Scientist: What is the starting design, and how does it sit on its target?

Colleague: It is a 67-residue helical minibinder against a 4-vinyl reductase 4VR domain-containing protein from a Betaproteobacteria bacterium. Structures and outcomes here all come from prediction, with no binding measured.

Scientist: Here is the target: MLVYRLMQYTMLDVLSKAHGEEVANEYFRQAGFLAGAEFARNVLDLKADFDTFVANLQTALKNLKIGILRMEAFNGDTGDIVLTVGQDLDCSGLPVTNETVCNYDEGFIAGILEAYTGKKYKVREVDCWANGDRVCRFQGNVVH

And the starting binder: SFLDFFKKNGKLTPKSVVLMMGKFTFEFAEILEEDEEIQKEFLEAAKEGSLEKLIKVFQKMAKKIEN

Folding the sequences together gives this model.
Amino acid sequence: MLVYRLMQYTMLDVLSKAHGEEVANEYFRQAGFLAGAEFARNVLDLKADFDTFVANLQTALKNLKIGILRMEAFNGDTGDIVLTVGQDLDCSGLPVTNETVCNYDEGFIAGILEAYTGKKYKVREVDCWANGDRVCRFQGNVVH
Amino acid sequence: SFLDFFKKNGKLTPKSVVLMMGKFTFEFAEILEEDEEIQKEFLEAAKEGSLEKLIKVFQKMAKKIEN
Repeated sequence: MLVYRLMQYTMLDVLSKAHGEEVANEYFRQAGFLAGAEFARNVLDLKADFDTFVANLQTALKNLKIGILRMEAFNGDTGDIVLTVGQDLDCSGLPVTNETVCNYDEGFIAGILEAYTGKKYKVREVDCWANGDRVCRFQGNVVH
Repeated sequence: SFLDFFKKNGKLTPKSVVLMMGKFTFEFAEILEEDEEIQKEFLEAAKEGSLEKLIKVFQKMAKKIEN
């Protein structure tokens, strides 16, 4: 969705100039969290077992052309996860941009995970397309 | 709902607009695609780098969702 990303980039740029990059990053992480939680509640089956939930999430993200989700690791004892989102490069001409778009995506994943698990997650992107990596990889750790 | 976000009659702040944008992401994107007047106001606010004008554009979109 090109207009969706344009809206994000524009607000991010203007907000960063007005309030500073750190404030803008945190606001966008929180915005992503609300979006992810709302998405999970409206689109996904929050009562499904883990494998079914992941499959449904994978299908939903692909159908919305957000990306191809893969679960790389899951620790059943801690709840910690590693996942990747590969994009089919339906690149609408969007430029590679700064780390603050990654903050929104970190929030989005955290919101989905909290909606499903009931546990708070700290999500950080460890690889990103903006840095020339092939996929976006996210480390999600349960907050105790 | 969208109206629950404003039920306390608080002023729109940069933070509240960003959070609202997160919650209603696709609704706002649809309005920007379909409403030429709002799209022009959005682009003007972006070109000027005006946070105040940008907040007002989101406020207009928020009212349109309400209706």

Colleague: The binder's second helix makes most of the contacts, lying across a largely hydrophobic surface that includes target Y4, M7, M11, Y27 and F28. Binder F42, from the third helix, and L51, L54 and F58, from the fourth, help cover target M7, T10, M11 and V14.

Scientist: What does F5W+M21Q+F28V do?

Colleague: It gives a poorer predicted binder, with no reliable placement. Binder M21 rests against target M7, M11 and F28, binder F28 against M7, and binder F5 only grazes L34. A polar glutamine and a short valine may cover target M7 less well, though the substitutions cannot be separated.

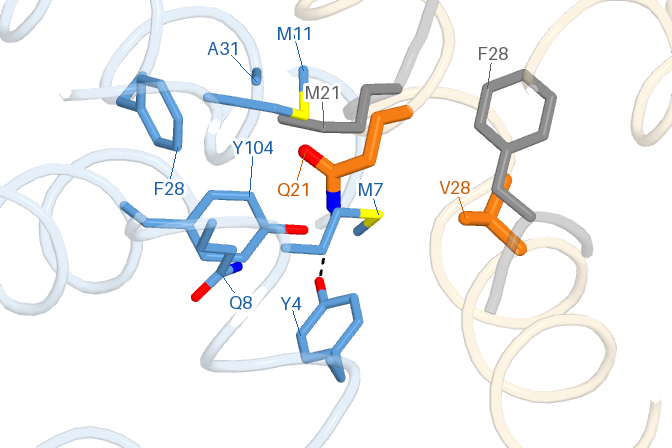
M21Q and F28V near target M7, M11 and F28, with old side chains gray, new ones orange and target residues blue. Each close-up shows one of several predicted models, with close polar atoms joined by dashes; only those that persist from model to model count as bonds in the text.

Scientist: And V18L+K23H+S50M?

Colleague: Also a poorer predicted binder, and its pose is uncertain. Binder V18 sits among target M11, Y27 and F28, where a longer leucine might be crowded. Binder K23 only skims target L34 and E38, as S50 does V14.

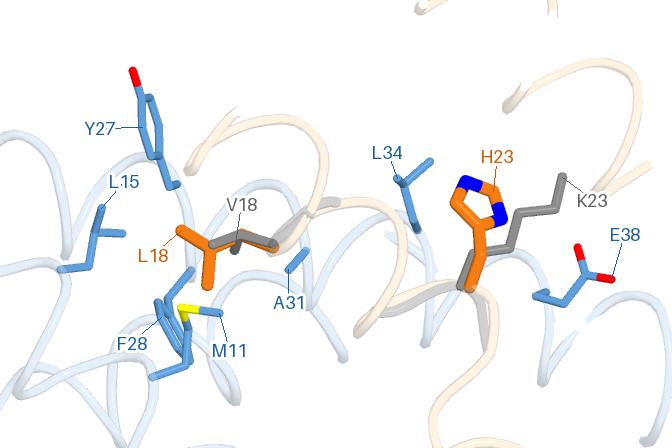
V18L and K23H, overlaid on the earlier pose, beside target M11, Y27, F28 and E38.

Scientist: What about alanines there, V18A+K23A?

Colleague: This variant is a poorer predicted binder too. Alanine shortens the side chains facing target M11, Y27 and F28 and the L34/E38 edge, but without a dependable pose the contacts cannot explain the result.

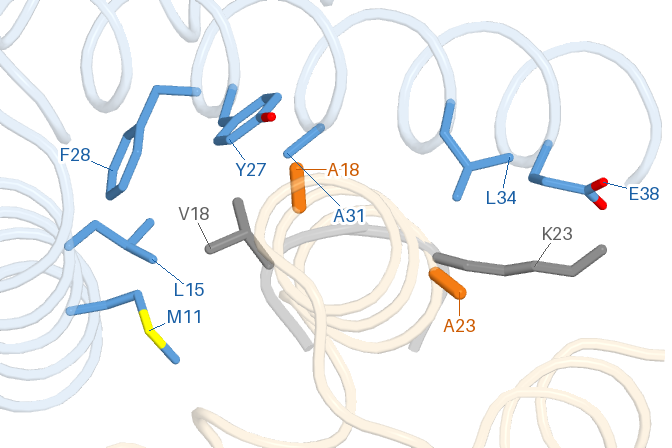
V18A and K23A with target M11, Y27, F28, L34 and E38.

Scientist: How does V17Y+F26N fare?

Colleague: It is a poorer predicted binder and finds no settled position. Binder V17 only brushes target M11, and F26 has no consistent partner, so lost contacts offer little explanation.

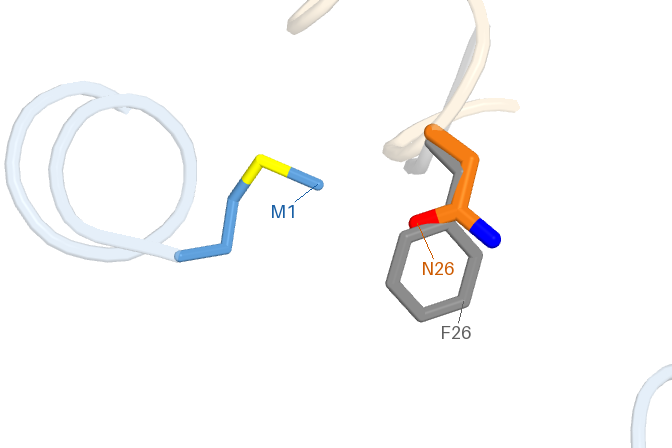
F26N, overlaid on the earlier pose, near target M1.

Scientist: What happens with A46G+G49H?

Colleague: That is a far better predicted binder and becomes the running best. Binder G49, in a loop, hardly reaches target V14, whereas histidine hydrogen-bonds to target D13 and leans against K17. Its polar ring suits this charged border. Binder G46, like the alanine before it, touches the target only lightly, so histidine is the likelier contributor, though it is not isolated.

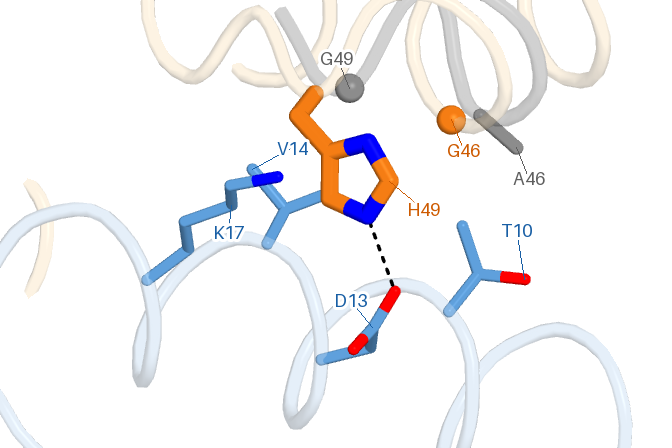
G49H and A46G beside target T10, D13, V14 and K17.

Scientist: On that background, what about L19F+L54F+F58K?

Colleague: A far poorer predicted binder results, with no trustworthy pose. Binder L19 meets target Q30 and L34, while L54 and F58 cover target M11 and its neighbours V14 and M7. The new rings may be too bulky, and lysine brings a charge to a greasy patch.

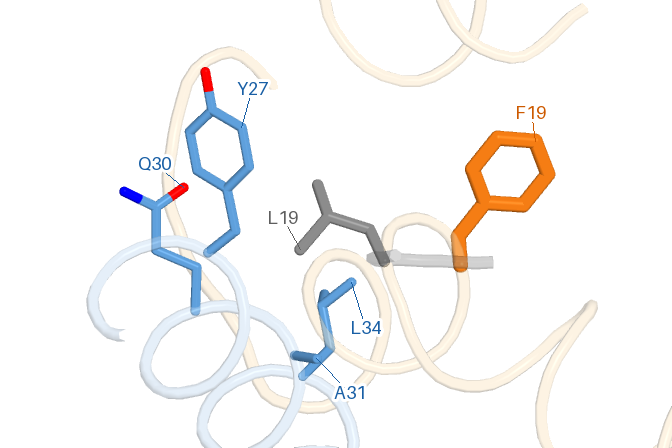
L19F, overlaid on the earlier pose, near target Y27, Q30, A31 and L34.

Scientist: And P14S+K23N+F42L?

Colleague: It is a far poorer predicted binder. Serine keeps the proline's contact with target H19 and adds a hydrogen bond, and leucine still meets target M7 and T10. Asparagine loses the salt bridge that binder K23 makes to target E38 in the running best. Yet binder L43 and H49 gain contacts, so the size of the drop is hard to explain.

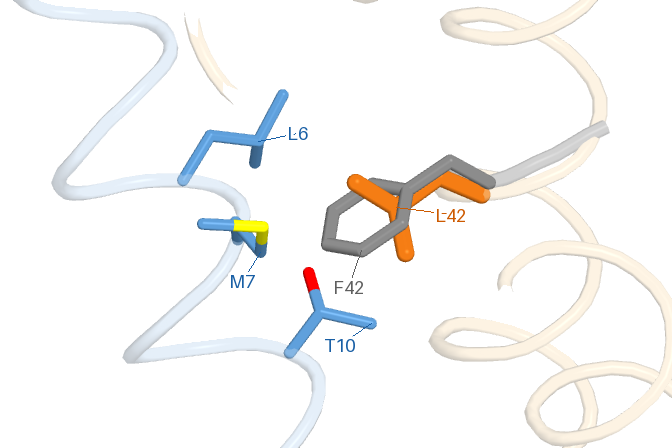
F42L, with the old binder overlaid on the new pose, beside target L6, M7 and T10.

Scientist: What does A29H+F42A+L43A give?

Colleague: A far poorer predicted binder that cannot be placed reliably. Binder A29 lies against target Y4, perhaps leaving little room for histidine. The alanines remove the binder's F42 ring from target M7 and T10, and its light L43 contact with target L6.

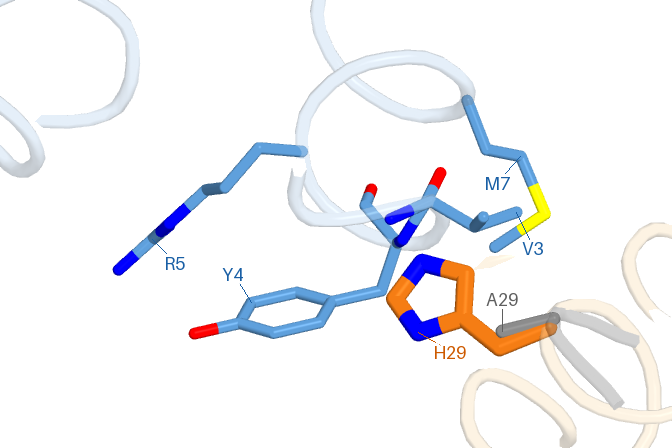
A29H, overlaid on the earlier pose, near target V3, Y4, R5 and M7.

Scientist: How about V18I+M21A+L54N?

Colleague: This too is a far poorer predicted binder, with an unresolved pose. All three original side chains contact target M11, and binder M21 also reaches M7, Q8 and F28. Truncating that methionine while making L54 polar plausibly strips hydrophobic cover from the centre of the site.

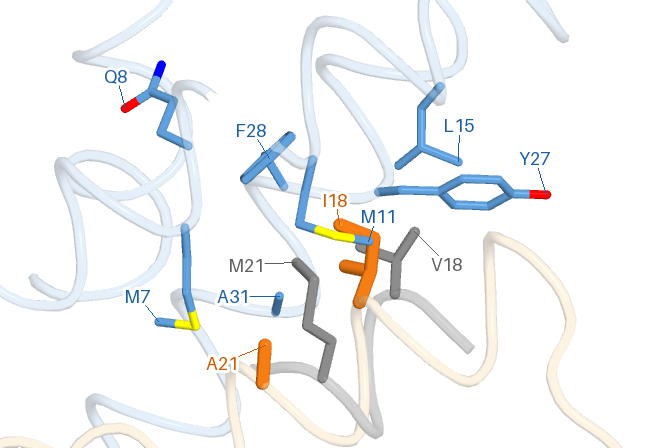
V18I and M21A among target M7, Q8, M11, Y27 and F28.

Scientist: And V18A+M20L+T25E?

Colleague: It is a better predicted binder and takes over as the running best. Binder T25 was resting on target Y4. The longer glutamate also lies along target M7 and Y104 and hydrogen-bonds to Q8 and Y104, both good donors for a carboxylate. Binder A18 contacts the target more loosely than valine did, and position 20 still has no steady partner, while V17, M21 and K23 gain contacts. Glutamate is the likeliest cause, though that is an inference.

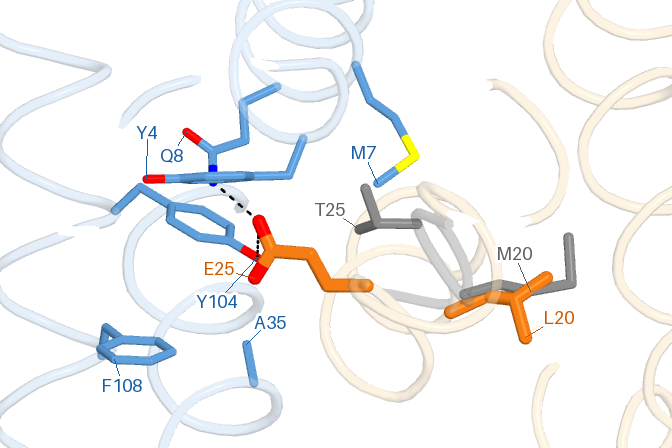
T25E and M20L with target Y4, M7, Q8 and Y104.

Scientist: What comes of E25P+E33D?

Colleague: A far poorer predicted binder, lacking a credible pose. Proline cannot make the glutamate's hydrogen bonds to target Q8 and Y104, and it tends to disrupt helices. Aspartate also shortens binder E33, which rests on target V3.

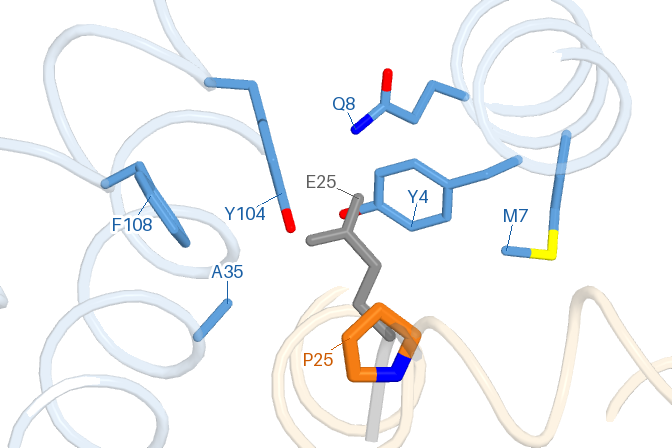
E25P near target Y4, M7, Q8 and Y104.

Scientist: What about F2M+K23A+Q39M?

Colleague: That variant is a better predicted binder, and the new running best. Binder Q39 had no steady partner, but methionine settles against target L6, a hydrophobic match that may explain the gain. Binder H49 adds contact with target D13, and position 2 remains without a regular partner. Alanine gives up the salt bridge to target E38, and binder F26 leaves target F39, so neither contact appears essential.

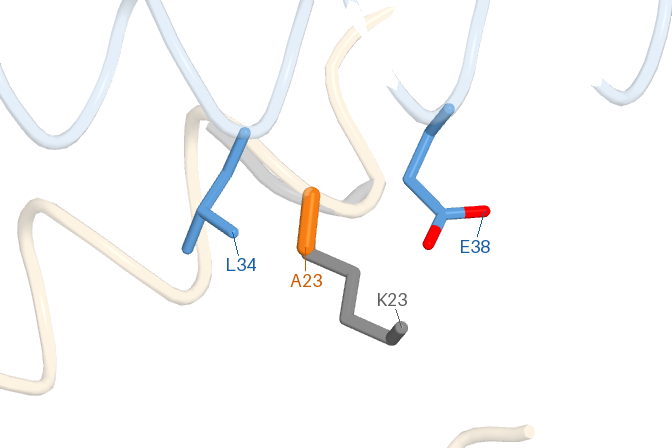
K23A beside target L34 and E38.

Scientist: And P14F+E25D+F58Y?

Colleague: It is a far poorer predicted binder, and its placement is unreliable. Aspartate keeps the charge of binder E25 but may fall short of target Q8 and Y104. The other substitutions put a large ring by target H19 and a hydroxyl near target M7 and M11, and either could contribute.

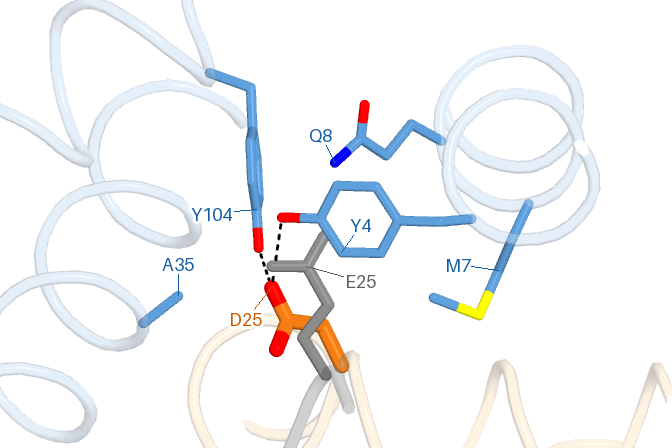
E25D near target Y4, M7, Q8 and Y104.

Scientist: How does A23G+F26R do?

Colleague: It comes out a far poorer predicted binder. Arginine keeps the phenylalanine's contact with target Y4 and adds a hydrogen bond to the backbone of target L64. However, glycine loses the alanine's faint contacts around target L34, and binder K15 loses its hydrogen bond to target Q30. Glycine may also loosen the binder's main helix.

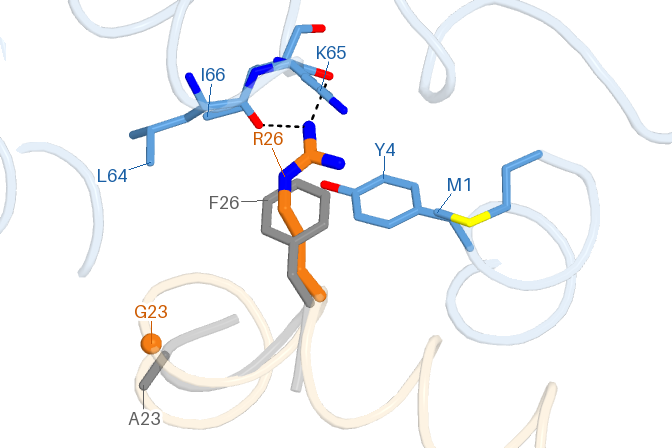
F26R and A23G, with the old binder overlaid on the new pose, near target Y4, L64 and I66.

Scientist: What about F26S+A45K+L54I?

Colleague: A far poorer predicted binder, with no firm pose. Serine removes the ring beside target Y4, lysine adds bulk and charge near target V14, and isoleucine reshapes the side chain covering target M11 and V14. Any of these might matter.

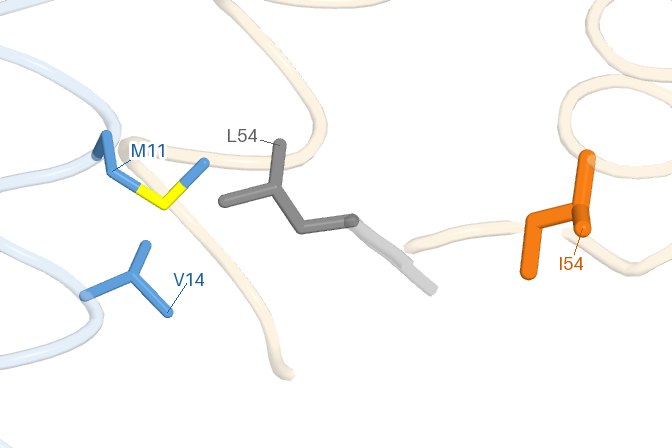
L54I, overlaid on the earlier pose, beside target M11 and V14.

Scientist: And K15Q+A23M?

Colleague: That is a poorer predicted binder. Glutamine preserves the lysine's contact with target Y27 and its hydrogen bond to Q30. Methionine meets target E38 more fully than alanine did, and binder F26 regains target F39. The contacts do not account for the decline.

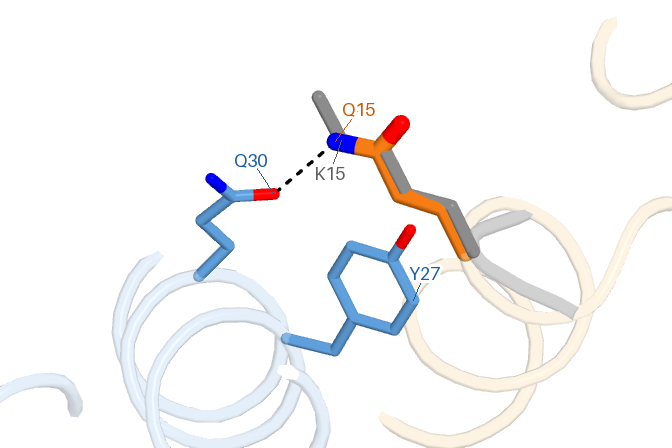
K15Q with target Y27 and Q30.

Scientist: What does K15L+L43F do?

Colleague: It makes a far poorer predicted binder. Leucine lies against target Y27 and Q30 but cannot make the lysine's hydrogen bond, and binder F43 loses the old leucine's slight contact with target L6. The missing bond may matter, though the K15Q variant kept it and still declined.

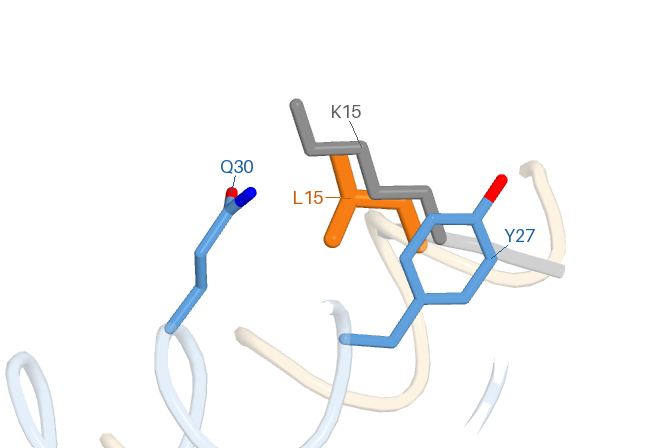
K15L with target Y27 and Q30.

Scientist: And M21W+E25N?

Colleague: It is a far poorer predicted binder. Tryptophan keeps the methionine's partners and adds target Y4 and Y104. Asparagine retains the hydrogen bond to target Y104 but loses the one to Q8, along with the M7 contact. Binder F26 gains target L89, while binder H49 and L51 lose contact with target D13 and L15 respectively. The large ring may be shifting the binder.

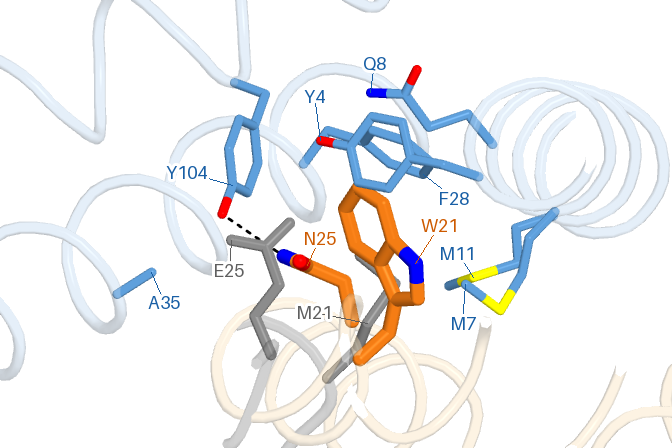
M21W and E25N among target Y4, M7, Q8, M11, F28 and Y104.

Scientist: Which design is best overall?

Colleague: The one carrying F2M+V18A+M20L+K23A+T25E+Q39M+A46G+G49H. It is a far better predicted binder than the start, with a confidently modelled interface.

Its sequence is: SMLDFFKKNGKLTPKSVALLMGAFEFEFAEILEEDEEIMKEFLEAGKEHSLEKLIKVFQKMAKKIEN

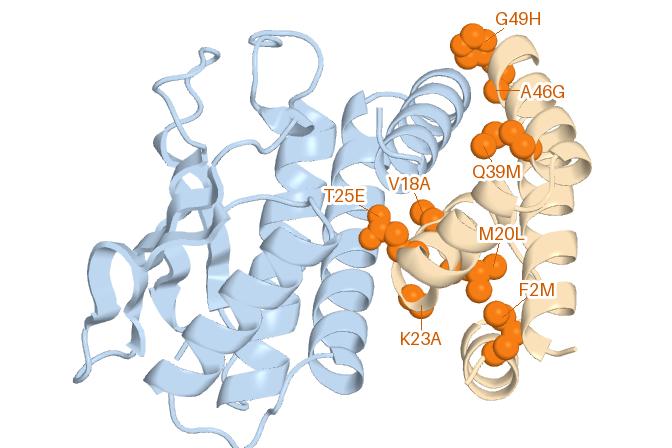
The final complex, with the target pale blue, the binder pale orange and side chains that differ from the start as orange spheres.

Scientist: So what does this target want from a binder?

Colleague: The predictions favor hydrophobic cover over target M7, M11 and V14, supplied by binder M21, F28, L32, F42, L51, L54 and F58, with M39 extending it to target L6. They favor polar partners around that patch: glutamate at binder position 25 for target Q8 and Y104, histidine at 49 for D13 and K17, and lysine at 15 for Q30. Small residues suit the second helix, where binder G22 makes a backbone hydrogen bond with target A35, A29 meets target Y4, and alanine is accepted at 18 and 23.

The predictions disfavor variants that put polar, tiny or oversized side chains into the hydrophobic patch, shorten binder E25, replace binder F26, or add proline or glycine to the second helix. Since every variant combines substitutions, these preferences at single positions remain inferences.